# Mutating a nanobody against the ribonuclease P protein component

The target was the ribonuclease P protein component from Erysipelotrichia.

Target sequence: MKKELRVKTNEEFQKIITCGKCKTSHSFVMCYYPTEKERDRIGISVGKKIGNAVIRNKVKRQVRMMVQQSCNFKTGYDYIFIVRTNYLKFDYQKNKNDLSRLYNSVYNR

Starting nanobody, numbered sequentially rather than by an antibody scheme: DVQLQASGGGSVQAGGSLRLSCVASQNIDGFVIMGWYRQVPGSQRERVALILYDKIYYAGSVEGRFTISRDNAKNSIYLQMNNLKPEDSAVYYCRAVVDGEYWGQGTQVTVSS

The predicted pose of the binder on its target:
Amino acid sequence: MKKELRVKTNEEFQKIITCGKCKTSHSFVMCYYPTEKERDRIGISVGKKIGNAVIRNKVKRQVRMMVQQSCNFKTGYDYIFIVRTNYLKFDYQKNKNDLSRLYNSVYNR
Amino acid sequence: DVQLQASGGGSVQAGGSLRLSCVASQNIDGFVIMGWYRQVPGSQRERVALILYDKIYYAGSVEGRFTISRDNAKNSIYLQMNNLKPEDSAVYYCRAVVDGEYWGQGTQVTVSS
């Protein structure tokens, strides 16, 4: 995922989770807020409740891959995907399908 | 479905303290986002304090004066407000995100100079 497509600063992250709306799936909470930029930004949060640093880094890499494969970055919103503990109960493909369904619920199809 | 009950508002002189409480209708151990917001008439709600799992965020205007906390045994989140100023006067709302997004009813805080 290109650097310009990532939510980078603490302030950007806080704005989305503070002012945005949130939808929930089995494995994710997705918060989203309108963007004025030409391209969407996506951030990923993996809390300490998910596991140790090795587990959290693995999950973060997996979710980045899912985002790259599932999101078009031209929806008019910035997004934060917050990983829930249920994520660990499902394999990669099920979590990717869950993320895709959640993302598409905002981006009218 | 989660219900949130906010309380603890009232009137206080500048420099005083208040503690707001928000009781959830279920166990809060699994909550992802919990927070306090405030609103004055004619303005948008603004974030005061927010817990995202184990991370805590404050608005700059309240940092050092307000403390957000949780008590899982009482299914509650709190906002301890110290050194209150007239500009802190507002209706305060609690928010939670778990299997959906939920808001409590407001509790009025009035700080007189």
């Amino acid at each position: 995922m290109k650097k310009e497509l990532r939510v980078k600063t603490n302030e950007e992250f806080q704005k989305i989770i503070t002012c945005g709306k949130c939808k929930t799936s089995h494995s994710f909470v997705m918060c989203y807020y309108p963007t004025e930029k030409e391209r969407d930004r996506i951030g990923i949060s993996v809390g300490k409740k998910i596991g140790n640093a090795v587990i959290r880094n693995k999950v973060k890499r997996q979710v980045r891959m899912m985002v790259q494969q599932s999101c078009n970055f031209k929806t008019g919103y910035d997004y934060i995907f917050i990983v829930r503990t249920n994520y660990l109960k499902f394999d990669y493909q099920k979590n990717k399908n869950d993320l895709s369904r959640l993302y598409n619920s905002v981006y009218n199809r | 479905d989660v219900q949130l009950q906010a309380s603890g508002g009232g009137s206080v002189q500048a420099g005083g303290s208040l503690r707001l409480s928000c009781v959830a209708s279920q166990n809060i151990d699994g909550f992802v986002i919990m927070g306090w917001y405030r609103q004055v008439p004619g303005s948008q709600r603004e974030r005061v304090a927010l817990i995202l799992y184990d991370k805590i965020y404050y608005a700059g205007s309240v940092e050092g004066r307000f403390t957000i906390s949780r008590d899982n045994a009482k299914n509650s989140i709190y906002l301890q407000m110290n050194n209150l100023k007239p500009e802190d006067s507002a209706v305060y709302y609690c928010r939670a995100v778990v299997d959906g997004e939920y808001w409590g009813q407001g509790t009025q805080v009035t700080v007189s100079s």

All structures and effects on binding described here are a model's predictions, presumably reasonable but never measured.

## Variant 1: Y53N

Y53N, in the nanobody's CDR2, left the modelled interaction about as strong as before, so the starting design remained the current lead. Tyr53 had rested against the target's Lys49 and Ile82 and hydrogen-bonded to the backbone of Val83. The smaller asparagine instead bonded to target Ser45 and lay against Gly47, while the neighboring binder residue Asp54 gained a hydrogen bond to the backbone of target Lys48. Gains and losses apparently balanced.

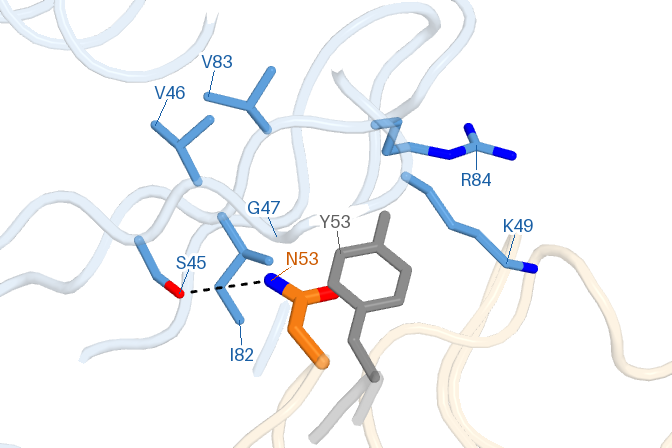
Y53N, with the old side chain in gray, the new one in orange, and target residues including Ser45, Gly47, Lys49 and Ile82 in blue. Only one of the repeated predictions is pictured each time, with dashes for its possible hydrogen bonds; the description keeps to bonds found in a majority of the models.

## Variant 2: V98Q

The CDR3 mutation V98Q was predicted to be tolerated, but brought no gain and was not kept. Valine and glutamine both hydrogen-bonded to target Thr24 through their backbone, a contact that needs no particular side chain. The new amide found no partner.

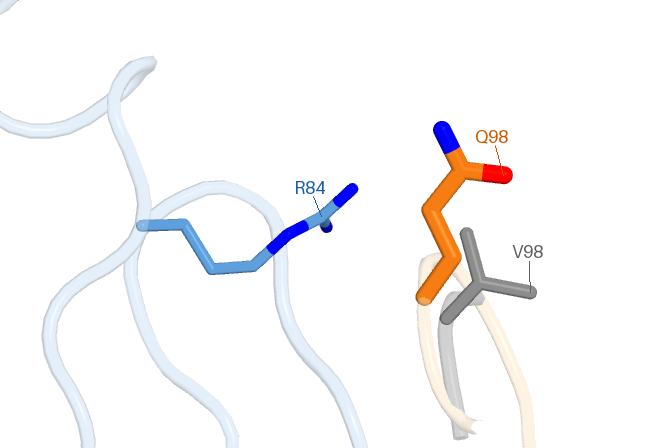
V98Q, shown with target Arg84.

## Variant 3: R95Y

With R95Y, at the start of CDR3, the nanobody came out behind in the prediction. Arg95 had donated a hydrogen bond to the backbone of target Ile17, a job that suits its long reach and guanidinium tip. Tyrosine only grazed target Cys22, and the bond from binder Val98 to target Thr24 disappeared too.

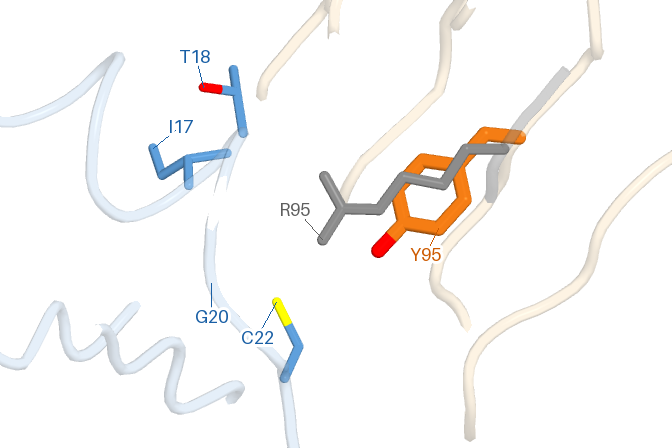
R95Y beside target Ile17, Thr18, Gly20 and Cys22.

## Variant 4: R95F

Phenylalanine at the same position, R95F, was expected to give a weaker binder. Its ring cannot donate a hydrogen bond to target Ile17, and it made no lasting contact with the target. The bonds from binder Arg47 to target Thr18 and from binder Val98 to target Thr24 were also lost. Arg95 stayed.

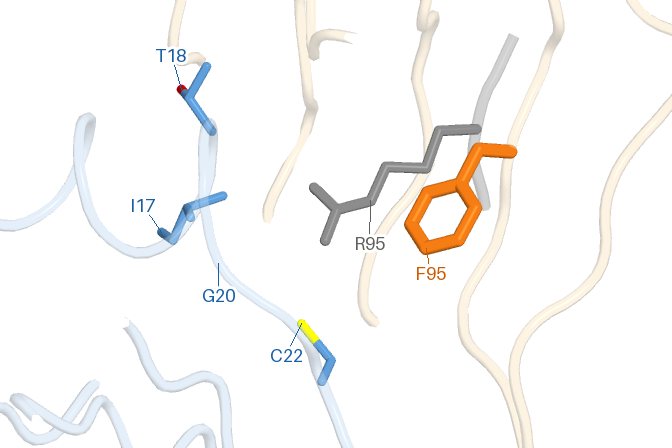
R95F with target Ile17, Thr18, Gly20 and Cys22.

## Variant 5: V98G

V98G removed a CDR3 side chain, and the modelled interaction got stronger, making this variant the current lead. The backbone hydrogen bond to target Thr24 persisted, and binder Ile33 in CDR1 now touched target Ile17. Since glycine added no contact of its own, the benefit was probably indirect: its freer backbone may have let the loop and its neighbors settle more comfortably.

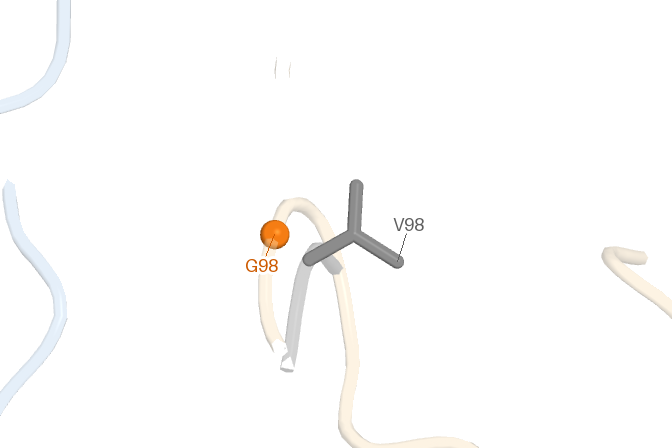
V98G, with no target residue near enough to be drawn.

## Variant 6: L52F

L52F, in CDR2, came out level with the current lead in the prediction and was set aside. Leu52 had sat against the hydrophobic target residues Phe13 and Ile82. Phenylalanine kept both and also reached Ile17, but binder Ile33 lost touch with target Ile82, as did binder Val97 with target Val29. The larger ring seemed to redistribute the packing without improving it.

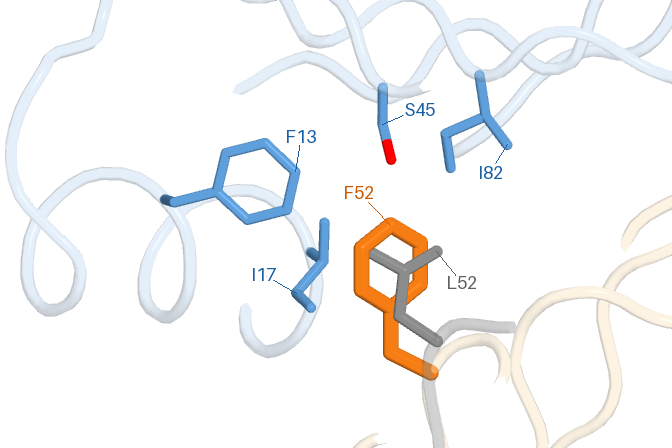
L52F among target Phe13, Ile17, Ser45 and Ile82.

## Variant 7: Y53N

Y53N, now made alongside V98G, was predicted to be advantageous, and the double mutant became the current lead. Asparagine again gave up tyrosine's contacts with target Lys49, Ile82 and Val83 for a hydrogen bond to Ser45, while staying against Gly47. A short amide is a natural partner for a serine hydroxyl.

Elsewhere, binder Tyr37 and Leu52 lost their respective contacts with target Thr18 and Phe13, so the contacts did not explain why the exchange paid off this time. A mutation that is neutral in one background can be worth retesting in another.

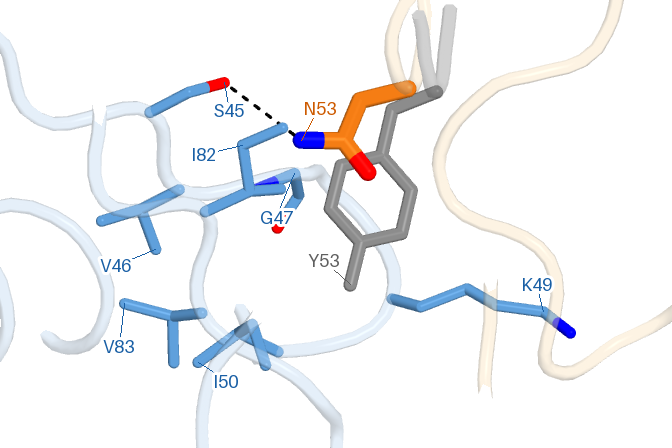
Y53N with target residues including Ser45, Gly47, Lys49, Ile82 and Val83.

## Variant 8: L52F

Repeating L52F in the double mutant made no appreciable difference to predicted binding, and leucine was retained. Leu52 touched target Ile17 and Ile82 in this background, and the ring added Phe13 and Ser45. Binder Tyr37 and Glu101 gained hydrogen bonds to the target backbone, while Arg47 lost its bond to target Thr18. A broader footprint did not translate into a stronger modelled interaction.

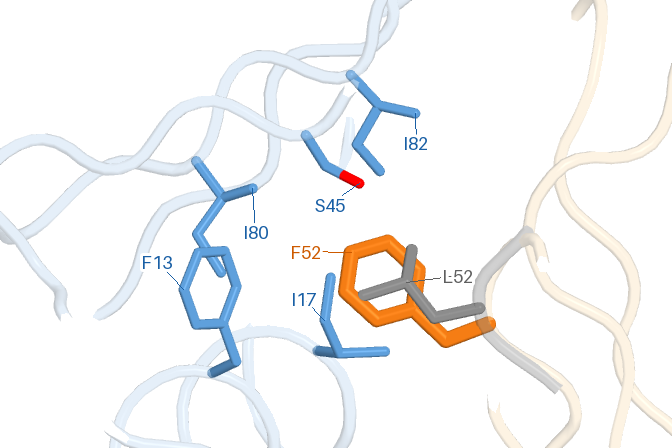
L52F surrounded by target Phe13, Ile17, Ser45, Ile80 and Ile82.

## Variant 9: R95E

The CDR3 charge reversal R95E was predicted to be severely damaging. A carboxylate cannot replace arginine as a donor to the backbone carbonyl of target Ile17, and Glu95 found no stable alternative. The framework residue Arg47 also switched partners, leaving target Gln14 and Thr18 to bond with the backbone of Ile17 and Gly20. The mutation was discarded.

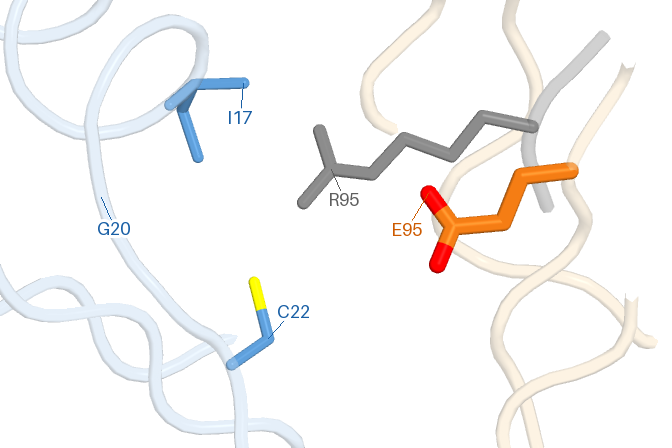
R95E near target Ile17, Gly20 and Cys22.

## Variant 10: G30D

G30D, in CDR1, was expected to bind about as well as the current lead and was not carried forward. Gly30 had made no consistent contact, whereas aspartate formed a salt bridge with target Arg84 and a hydrogen bond to Thr85. Such polar pairs must displace water, and that cost may have cancelled the benefit.

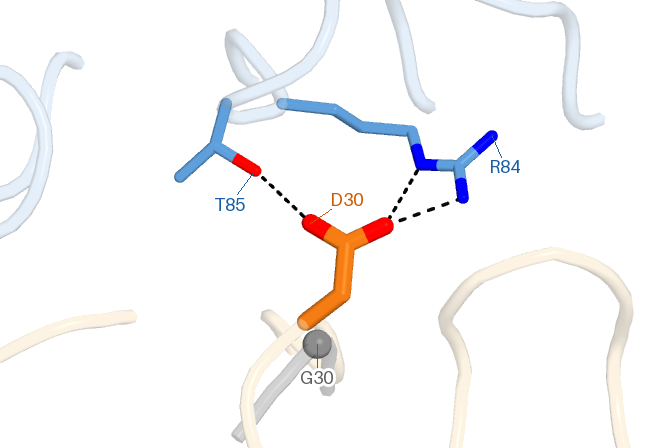
G30D next to target Arg84 and Thr85.

## Variant 11: G100R

After G100R in CDR3, the modelled interaction was essentially unchanged, and the current lead stood. Like glycine, arginine merely brushed target Thr24. The position seemed too peripheral for even a large, charged side chain to matter.

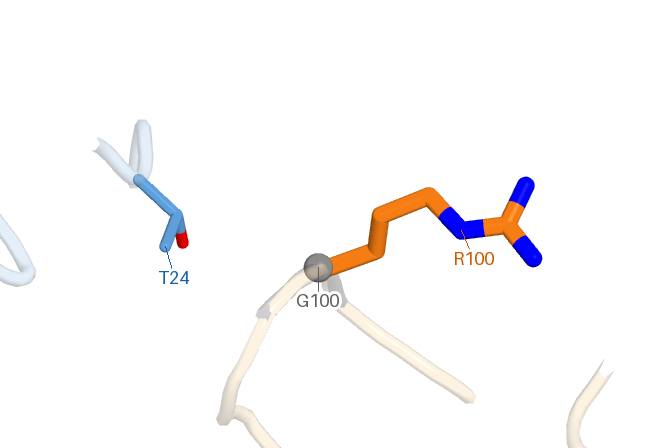
G100R and target Thr24.

## Variant 12: D99T

The adjacent mutation D99T was predicted to be neutral and was not adopted. Aspartate and threonine both only skimmed target Thr24 and Arg84, so no firm salt bridge was sacrificed. Shifts elsewhere had no evident net effect; they included a new bond from binder Arg95 to the backbone of target Gly20, and binder Arg70 approaching the similarly charged target Lys49.

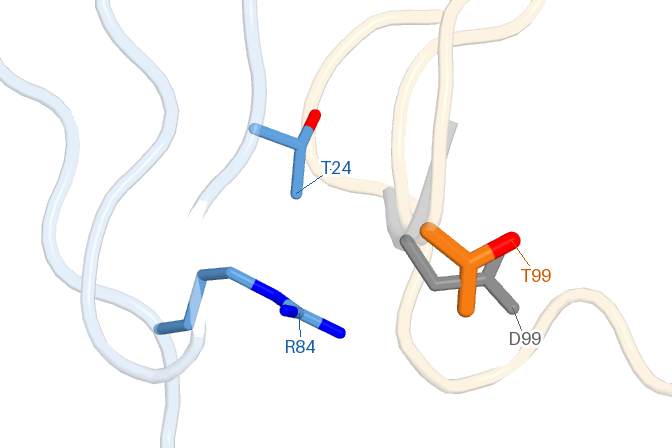
D99T with target Thr24 and Arg84.

## Variant 13: R95L

R95L put leucine at the base of CDR3 and came out far behind in the prediction. The hydrogen bond to target Ile17 vanished, and the shorter, nonpolar side chain made no steady contact in its place. Binder Tyr37 regained its bond to the backbone of target Thr18, which evidently could not compensate.

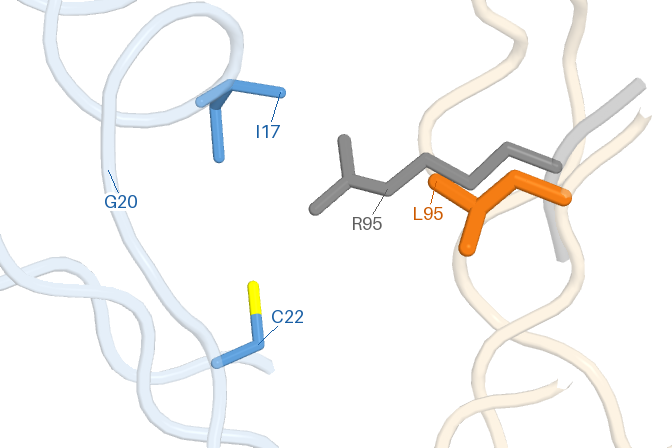
R95L alongside target Ile17, Gly20 and Cys22.

## Variant 14: L52G

The CDR2 variant L52G was expected to be a much weaker binder and was dropped. It could not be placed reliably on the target, so its contacts were unknown. Removing the side chain that had covered target Ile17 and Ile82 plausibly left a hydrophobic gap, which either leucine or phenylalanine could fill.

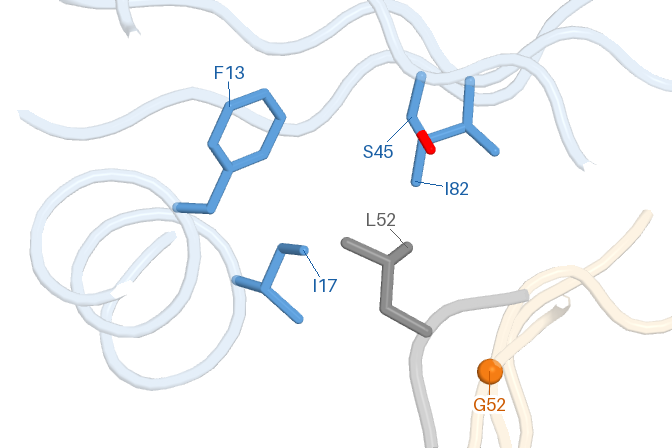
L52G laid onto the earlier design's pose, with target Phe13, Ile17, Ser45 and Ile82.

## Variant 15: R95P

With R95P in CDR3, the modelled interaction got far weaker, and arginine was again retained. Proline offered no donor for target Ile17 and did not engage the target. Binder Arg47 also lost its bond to target Thr18, and binder Val97 left target Val29. Proline's constrained backbone may have added to the harm.

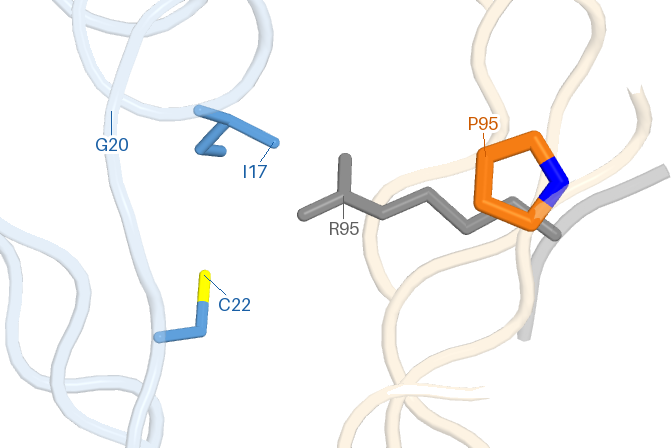
R95P shown with target Ile17, Gly20 and Cys22.

## Variant 16: D99N

D99N, which removed a negative charge from CDR3, tied with the current lead in the prediction and was left out. Asparagine kept the same glancing contact with target Thr24 and Arg84. As with threonine, this suggested that the charge of Asp99 contributed little.

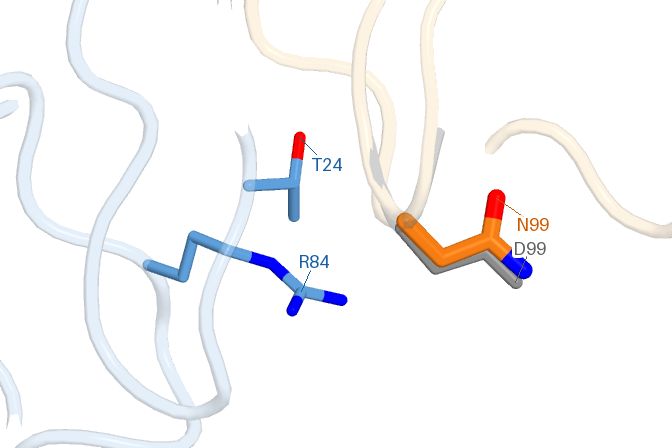
D99N near target Thr24 and Arg84.

## Variant 17: G98E

G98E returned a side chain to this CDR3 position and was predicted to be damaging, so glycine stayed. The backbone bond to target Thr24 survived, and no change in contacts accounted for the result. Glycine had now come out ahead of both valine and glutamate, consistent with a loop that benefits from flexibility or lack of bulk here.

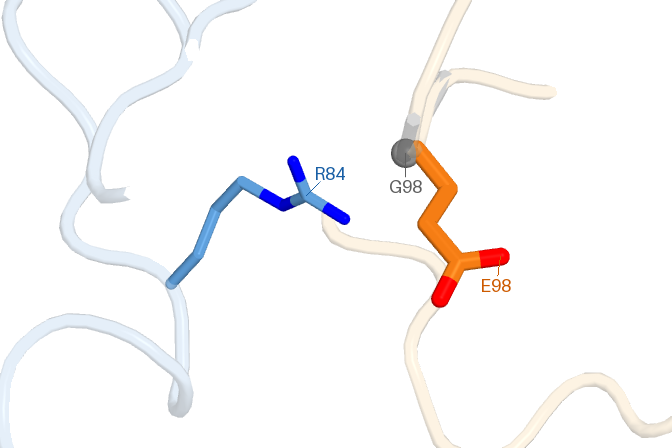
G98E with target Arg84.

## Variant 18: V32H

V32H, in CDR1, fell far behind the current lead in the prediction and was rejected. Val32 had nestled against target Val29 and Ile82. Histidine kept Ile82 but exchanged Val29 for Arg84, and binder Val97 lost its hold on target Val29 as well. The larger, more polar ring probably fitted this hydrophobic spot poorly.

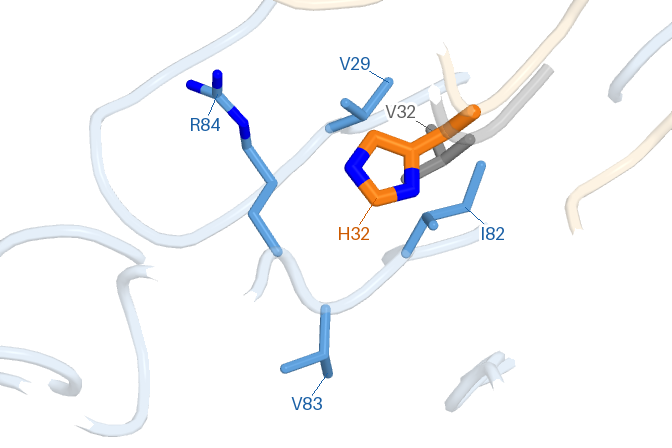
V32H among target Val29, Ile82, Val83 and Arg84.

## The final design: Y53N/V98G

The best design overall was Y53N/V98G. It was expected to be a much stronger binder than the starting nanobody, and its interface was predicted with confidence.

Final sequence: DVQLQASGGGSVQAGGSLRLSCVASQNIDGFVIMGWYRQVPGSQRERVALILNDKIYYAGSVEGRFTISRDNAKNSIYLQMNNLKPEDSAVYYCRAVGDGEYWGQGTQVTVSS

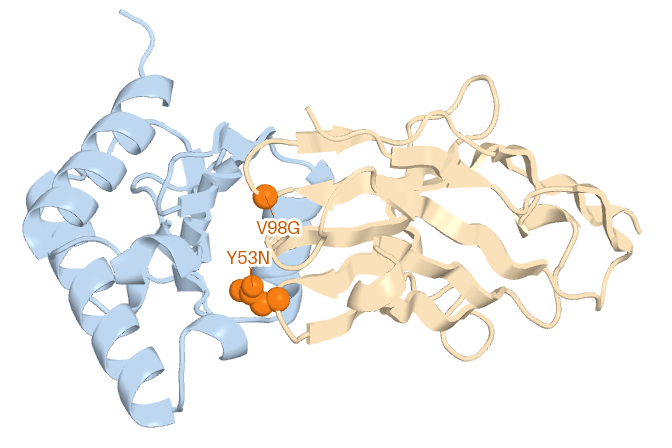
The whole final complex, with the target in pale blue, the nanobody in pale orange and the side chains that differ from the start as orange spheres.

## What this target wants from a binder

The predictions favored hydrophobic cover for the target's Ile17, Val29 and Ile82, supplied by binder Val32, Ile33, Leu50, Leu52 and Val97. Compact valine suited position 32, and position 52 appeared to need nonpolar bulk, with leucine sufficient and phenylalanine no better. Histidine at 32 and glycine at 52 were the choices to avoid.

Around that patch, the predictions favored well-placed hydrogen bonds. Binder Arg95 reached the backbone of target Ile17, and every replacement tried lost that bond and weakened predicted binding, especially glutamate, leucine and proline. Glycine was preferred at binder position 98, which met target Thr24 through its backbone. Once it was present, asparagine was preferred at 53, facing target Ser45.

Binder Asp29, Arg47, Asp54 and Tyr57 completed the modelled interface, the aspartates meeting target Lys49 and Lys48 and the other two lying along the helix bearing Asn10, Gln14 and Thr18. None was mutated, so their preferences remained untested. The predictions gave no reward for the charge changes at binder positions 30, 99 and 100, even when one created a salt bridge.